# Successive swaps in a minibinder against a RidA family protein

The target was a RidA family protein from Alphaproteobacteria.

Target sequence: MTRSFIPRILKLGETKMTDNSPIIQRHRPEFLHNKPHFTNLIISEAGKQVHLSGLLASTAEGVLVGEGDLAVQMKYIFDNIRETLAIAGATPADVVRQRIFVVDLQLAQRPIIQNAMNEFYGEAGSATSTCIGVQALLTEGAMVEIDVTALTPSLVG

Starting minibinder: MSKYKNEEEMEKEAIRLLRIAVRYMKKQGQPLDERYLLNFFLRLLRYGLSALGKKPPPFSSVKGFINYDEESPEFQKYLSYLAKGLDVIEEEQ

Computed backbone of the complex, before any changes:
Amino acid sequence: MTRSFIPRILKLGETKMTDNSPIIQRHRPEFLHNKPHFTNLIISEAGKQVHLSGLLASTAEGVLVGEGDLAVQMKYIFDNIRETLAIAGATPADVVRQRIFVVDLQLAQRPIIQNAMNEFYGEAGSATSTCIGVQALLTEGAMVEIDVTALTPSLVG
Amino acid sequence: MSKYKNEEEMEKEAIRLLRIAVRYMKKQGQPLDERYLLNFFLRLLRYGLSALGKKPPPFSSVKGFINYDEESPEFQKYLSYLAKGLDVIEEEQ
């Protein structure tokens, strides 16, 4: 049952834990325009780099999800990013860079895009960010592609 | 705005994400390093509090982590959640 796990876990408190997290500084210099959903400058040192390919709202079988619906596609992609980051021991709070590419971006879509980002990042902070319109993506019906880079502690040192 | 309705839902998701990491480590033949997994789980909980619109305490050196009262209900709750996330590990592992 869980009894053998509990003694092992409690021994972690007997061992001095080292902070092997990357050094990350987030800055919003006053001379730059600032908004809550992104960070102007992140200075980082050390840590494990985690790089994701740009993701589309496609299932593992290549089936598009949320055709014609930007909000559904963005939610699907961010949910997949969260799971993919977990493979590497990273959370959305560990993301330092994101890029969002939207087919035929319209300014009216801003609330949809901001809401999707806010849901993913929460209140902890945000990444450096690029969000731009593009002519097309390499999959028919895909309205958005998102990639991220994260920095997280290295595995056991 | 928040992905989660409450802390219980956030904690369930943190356990689910922890299990993803554990399954991947096992599939790749990686040892289940308990210090690494505790660190990741605490970072998942900090992220989850942030997603609920709460400001998580910072990791400032080892004090915030080491200074948890091992007898406190909060720390025991987190240990029990970590054990649930590791439930694919048999007792004698």

All structures and binding outcomes described here came from computation, and none was measured.

## Step 1: A51V

The binder's Ala51, in helix 2, only grazed Gly122 and Glu123 in a target loop. The predicted effect of A51V was favorable for binding, and the variant became the parent.

Val51 settled against target Gly122, the pose shifted, and binder Leu82 reached target Phe5. Glycine leaves the backbone exposed, and valine's extra methyl groups probably covered it better.

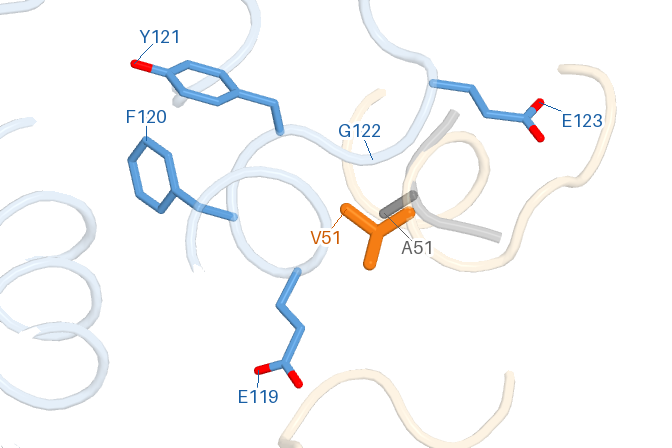
A51V beside target residues Glu119 to Glu123, with the old side chain gray, the new one orange and the target's residues blue. In every panel, a dashed line is a polar contact in that particular model; the text goes by what most predictions agree on, which may be fewer bonds.

## Step 2: V62Y

In helix 3, the binder's Val62 rested against target Leu12 and Met17. Given V62Y, the binder was expected to bind no differently, so the parent stayed.

The pose moved and Tyr62 found no lasting contact, while binder Met1 and Ile20 picked up target Glu119 and Ala86. Either the valine contributed little or those gains offset its loss.

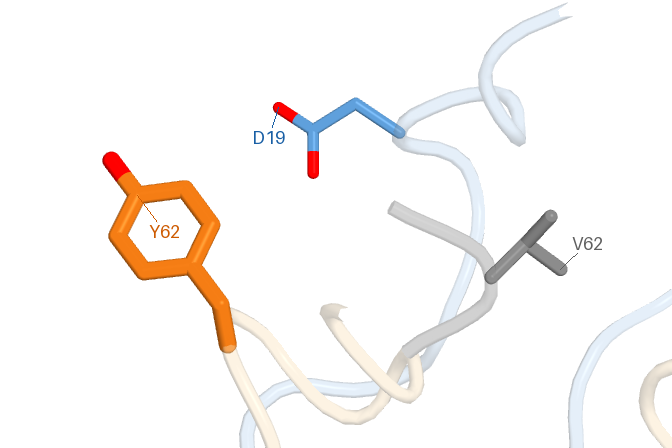
V62Y near target Asp19, with the old binder laid onto the new pose.

## Step 3: R35E and L42A

Both swaps lay in binder helix 2. Arg35 touched target Leu12 and Met17 and hydrogen-bonded to the backbone of Lys16, whereas Leu42 had no regular target partner. In the model, the variant behaved as a binder equivalent to the parent, and it was not kept.

Glu35 retained only target Met17, and Ala42 stayed clear of the interface. Tolerance of a charge reversal suggested that the arginine was not essential, although the second swap could have masked a cost.

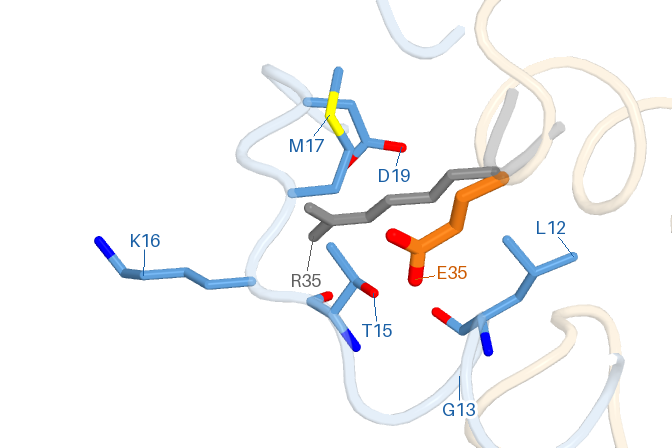
R35E among target Leu12, Gly13, Thr15, Lys16, Met17 and Asp19.

## Step 4: S50R

The binder's Ser50, in helix 2, lay against target Glu123, the two joined by a hydrogen bond between their backbones. S50R was predicted to be neutral for binding and was left behind.

In a shifted pose, Arg50 still touched target Glu123 but bonded to the backbone of Tyr121 instead. No salt bridge formed with the glutamate, so the swap apparently just traded one polar contact for another.

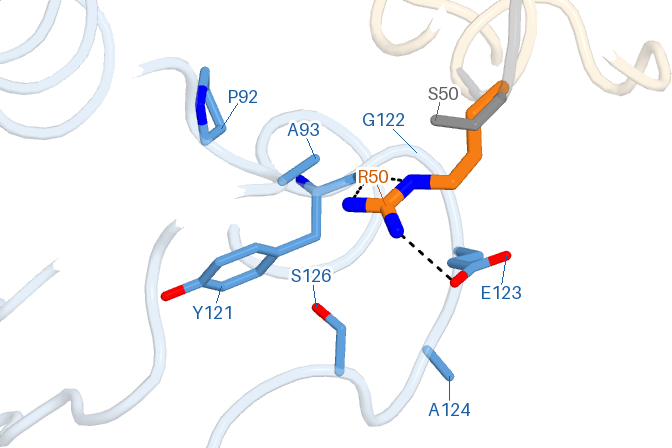
S50R with target Pro92, Ala93 and the stretch from Tyr121 to Ala124.

## Step 5: L17V and V51Y

Leu17 in binder helix 1 leaned on Arg82, Glu83 and Ala86 of a target helix, while Val51 covered target Gly122. With L17V and V51Y, the binder was expected to bind far worse, and the parent stood.

The variant could not be placed reliably on the target. Valine may have been too short at 17, or tyrosine too bulky where valine had suited 51, but the paired swaps could not be judged separately.

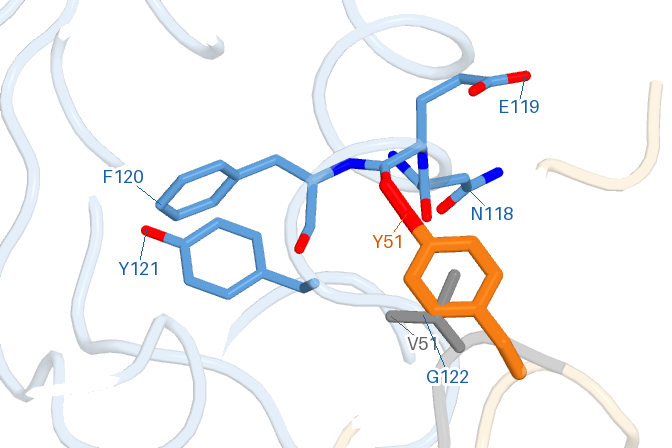
V51Y beside target residues Asn118 to Gly122.

## Step 6: L44Y

The binder's Leu44, in helix 2, sat against target Thr91. Variant L44Y behaved computationally as a compromised binder and was dropped.

Tyr44 kept Thr91 and also reached target Arg82, hydrogen-bonding to it, so the local contacts did not explain the decline. Perhaps the larger, polar ring fitted poorly into a space suited to leucine.

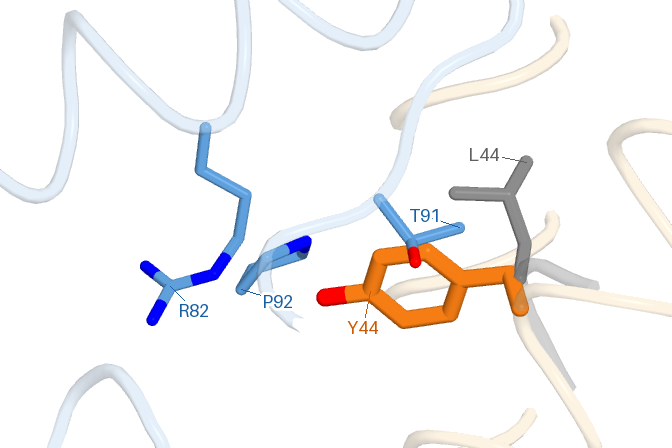
L44Y with target Arg82, Thr91 and Pro92.

## Step 7: E70G

Glu70, in a binder loop, made only glancing contact with target Leu10. The computed effect of E70G was favorable for binding, and this variant took over as the parent.

Gly70 had no stable target contact. In helix 4, binder Leu86 gained target Ile9 while binder Leu82 lost Phe5. The benefit was probably indirect, from a more flexible loop or the removal of a charge near a hydrophobic patch.

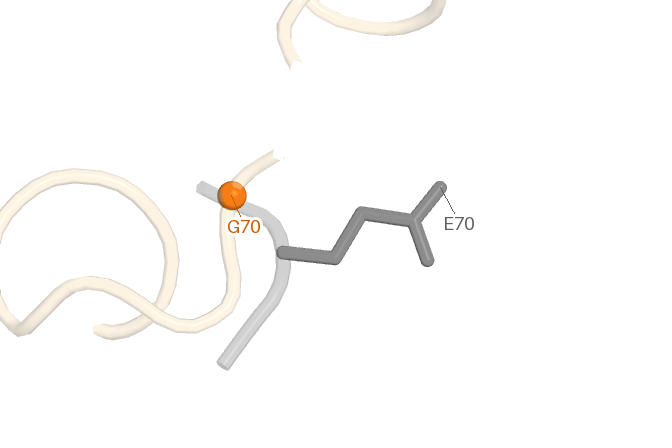
E70G with the old binder laid onto the new pose and no target residue near enough to draw.

## Step 8: E13D

In helix 1, the binder's Glu13 just brushed target Arg82. Carrying E13D, the binder was predicted to bind worse, so the swap was discarded.

Asp13 formed a salt bridge with that arginine, but the pose shifted. Binder Tyr47 and Tyr4 lost their hold on Arg82, binder Asp33 left target Leu155, and binder Lys3, though gaining a bridge to target Asp79, approached the like charges of Lys75 and Arg82. The new ion pairs seemingly did not repay the disruption.

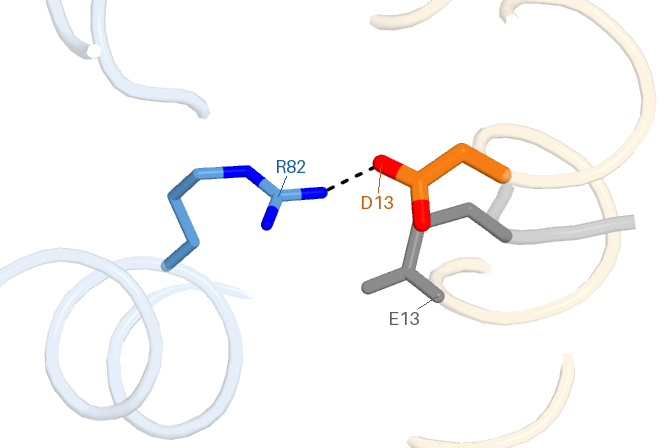
E13D beside target Arg82.

## Step 9: D33L

The binder's Asp33, in the loop before helix 2, touched target Leu155. In the prediction, variant D33L behaved as a severely compromised binder, and it went no further.

No trustworthy pose emerged. Leucine might seem a natural partner for leucine, but an aspartate just ahead of a helix often caps it, and losing such a cap could have unsettled the main binding helix.

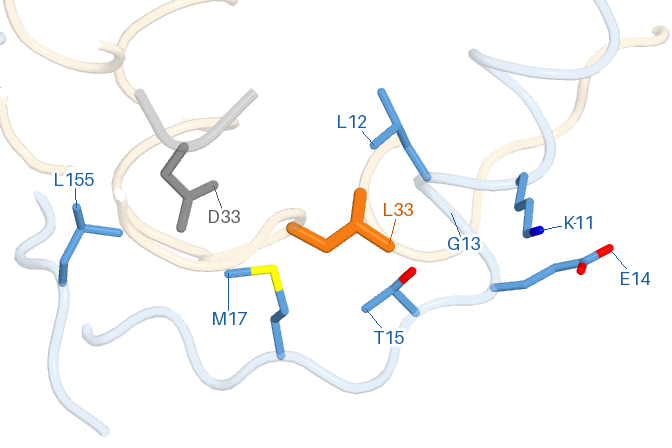
D33L laid onto the parent's pose, near target residues Lys11 to Thr15, Met17 and Leu155.

## Step 10: G53N

Gly53, in the binder loop after helix 2, had only a faint contact with target Glu123. The modelled effect of G53N was strongly unfavorable for binding, and the parent was retained.

Asn53 found no consistent partner and the pose moved, with binder Tyr36 exchanging its hydrogen bond to target Lys48 for one to the Gly89 backbone. Contacts with target Ile6 and Arg82 were also lost. The turn out of the helix may have depended on glycine's small size and backbone freedom.

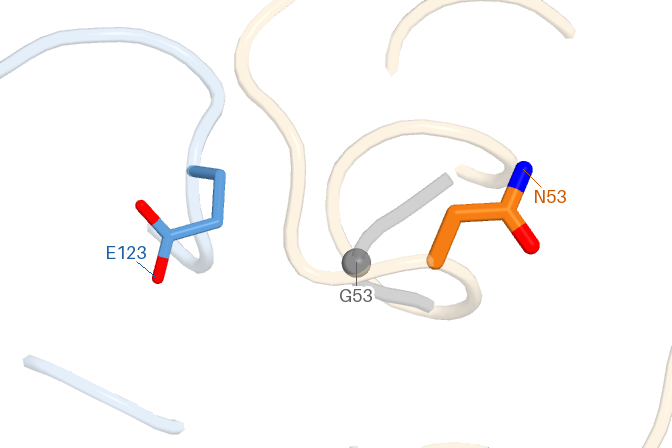
G53N near target Glu123.

## Step 11: E90D

The binder's Glu90, in helix 4, formed a salt bridge with target Arg8. Given E90D, the binder was expected to bind worse, and the swap was set aside.

Asp90 lost the bridge, the pose shifted, and binder contacts with target Ile9, Lys48 and Leu155 fell away. Aspartate has the same charge but is one methylene shorter, so reach probably mattered here.

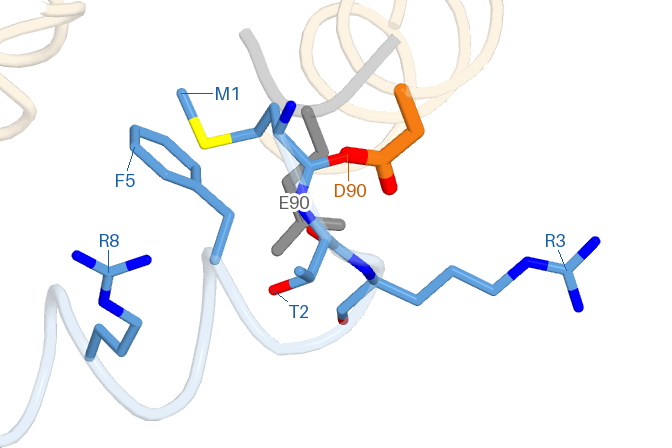
E90D with target Met1, Thr2, Arg3, Phe5 and Arg8.

## Step 12: A21R and Y68K

Ala21 in binder helix 1 scarcely reached target Ala86, and Tyr68, in a binder loop, had no persistent target contact. The variant was modelled as an improved binder, and both swaps passed into the new parent.

Arg21 lay along target Ala88 and Gly89 and hydrogen-bonded to the backbone of Ile87, while Lys68 stayed off the target. Arginine suits the exposed carbonyls at a helix end, which may have outweighed the nearby positive charge of target Lys48 and binder Tyr36's lost bond to it. Neither swap was tested alone, however.

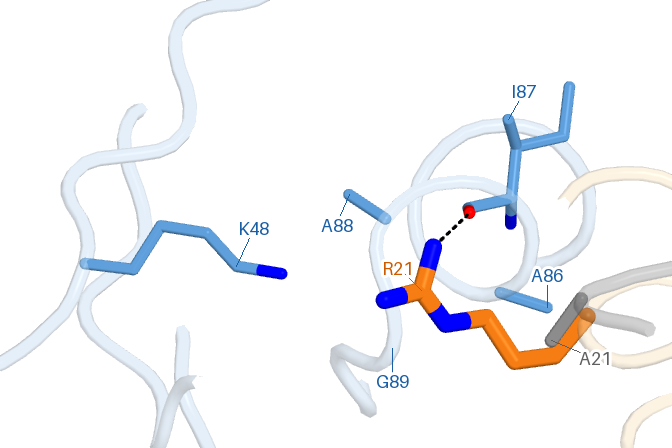
A21R with target Lys48 and residues Ala86 to Gly89.

## Step 13: I66E and A83D

Ile66 in binder helix 3 touched target Leu10 and Gly13, and Ala83 in helix 4 touched target Phe5. Together, I66E and A83D were predicted to be favorable for binding, and both were carried forward.

Glu66 kept target Leu10. Asp83 made a salt bridge and a backbone hydrogen bond with target Arg8, which gained binder Asp87 as a partner and lost Glu34. Binder Asp33 also bonded to target Thr15. Gathering acids around Arg8 was a plausible cause, though the credit belonged to the pair.

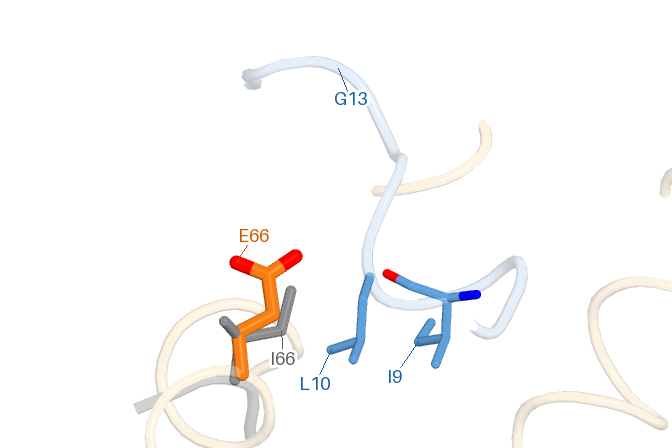
I66E beside target Ile9, Leu10 and Gly13.

## Step 14: P31I and F40M

The binder's Pro31, in a loop, had no settled target contact, while Phe40 in helix 2 covered target Ala86, Gly89, Ala90 and Thr91. With P31I and F40M, the binder was expected to bind worse, so neither was adopted.

Ile31 remained off the target, and Met40 reached only Ala86 and Gly89 of that patch. A flat ring probably covered these small residues better than a flexible chain, although losing the proline might also have loosened the loop.

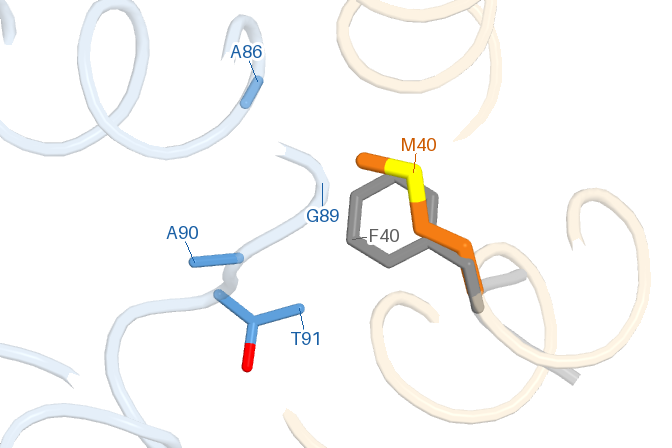
F40M over target Ala86, Gly89, Ala90 and Thr91.

## Step 15: Y4F and E34Q

Tyr4, in a binder loop, rested on target Arg82, and Glu34 in helix 2 on target Leu12. The variant behaved in the model as an equivalent binder, leaving the parent in place.

Phe4 lost the arginine and Gln34 kept the leucine. With its bridge to target Arg8 already gone, position 34 apparently had little need of a charge.

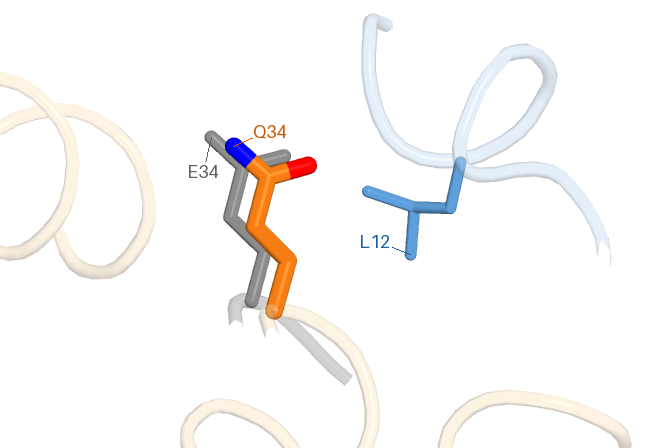
E34Q beside target Leu12.

## The final design

The best design was the parent from step 13, carrying A21R, A51V, I66E, Y68K, E70G and A83D. It was predicted to bind far better than the start, with a confidently modelled interface.

Final sequence: MSKYKNEEEMEKEAIRLLRIRVRYMKKQGQPLDERYLLNFFLRLLRYGLSVLGKKPPPFSSVKGFENKDGESPEFQKYLSYLDKGLDVIEEEQ

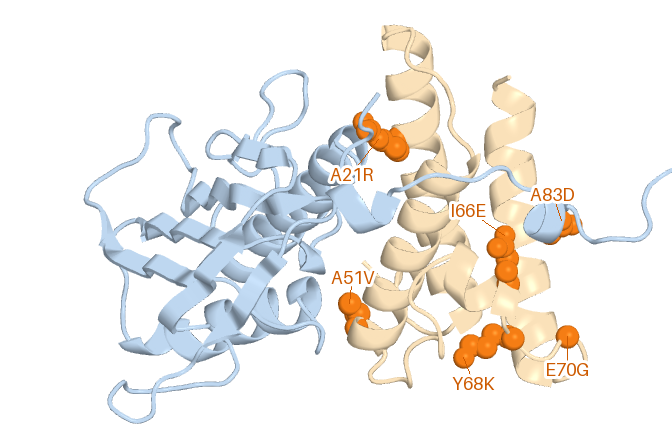
The final complex, with the target pale blue, the binder pale orange and side chains that differ from the start as orange spheres.

## What this target wanted

The predictions favored an interface built around binder helix 2, with an aromatic ring at 40 over target Ala86 and Gly89 to Thr91, leucine at 44 and valine at 51. Binder Arg43 paired with target Asp94, and Tyr47 bonded to Arg82 and the Phe120 backbone, though neither was varied. In helix 1, Leu17 and Ile20 lay along the target helix, Arg16 paired with target Glu83, and Arg21 reached the Ile87 backbone. Helix 4 offered leucines at 79, 82 and 86 to target Pro7, Arg8 and Ile9, and acids at 83, 87 and 90 to Arg8.

The predictions also favored keeping Asp33 and Gly53 on either side of helix 2, and glycine at 70. They went against shortening the glutamates at 13 and 90, tyrosine at 44, and the pairs L17V with V51Y and P31I with F40M. A new salt bridge or hydrogen bond did not by itself ensure better predicted binding.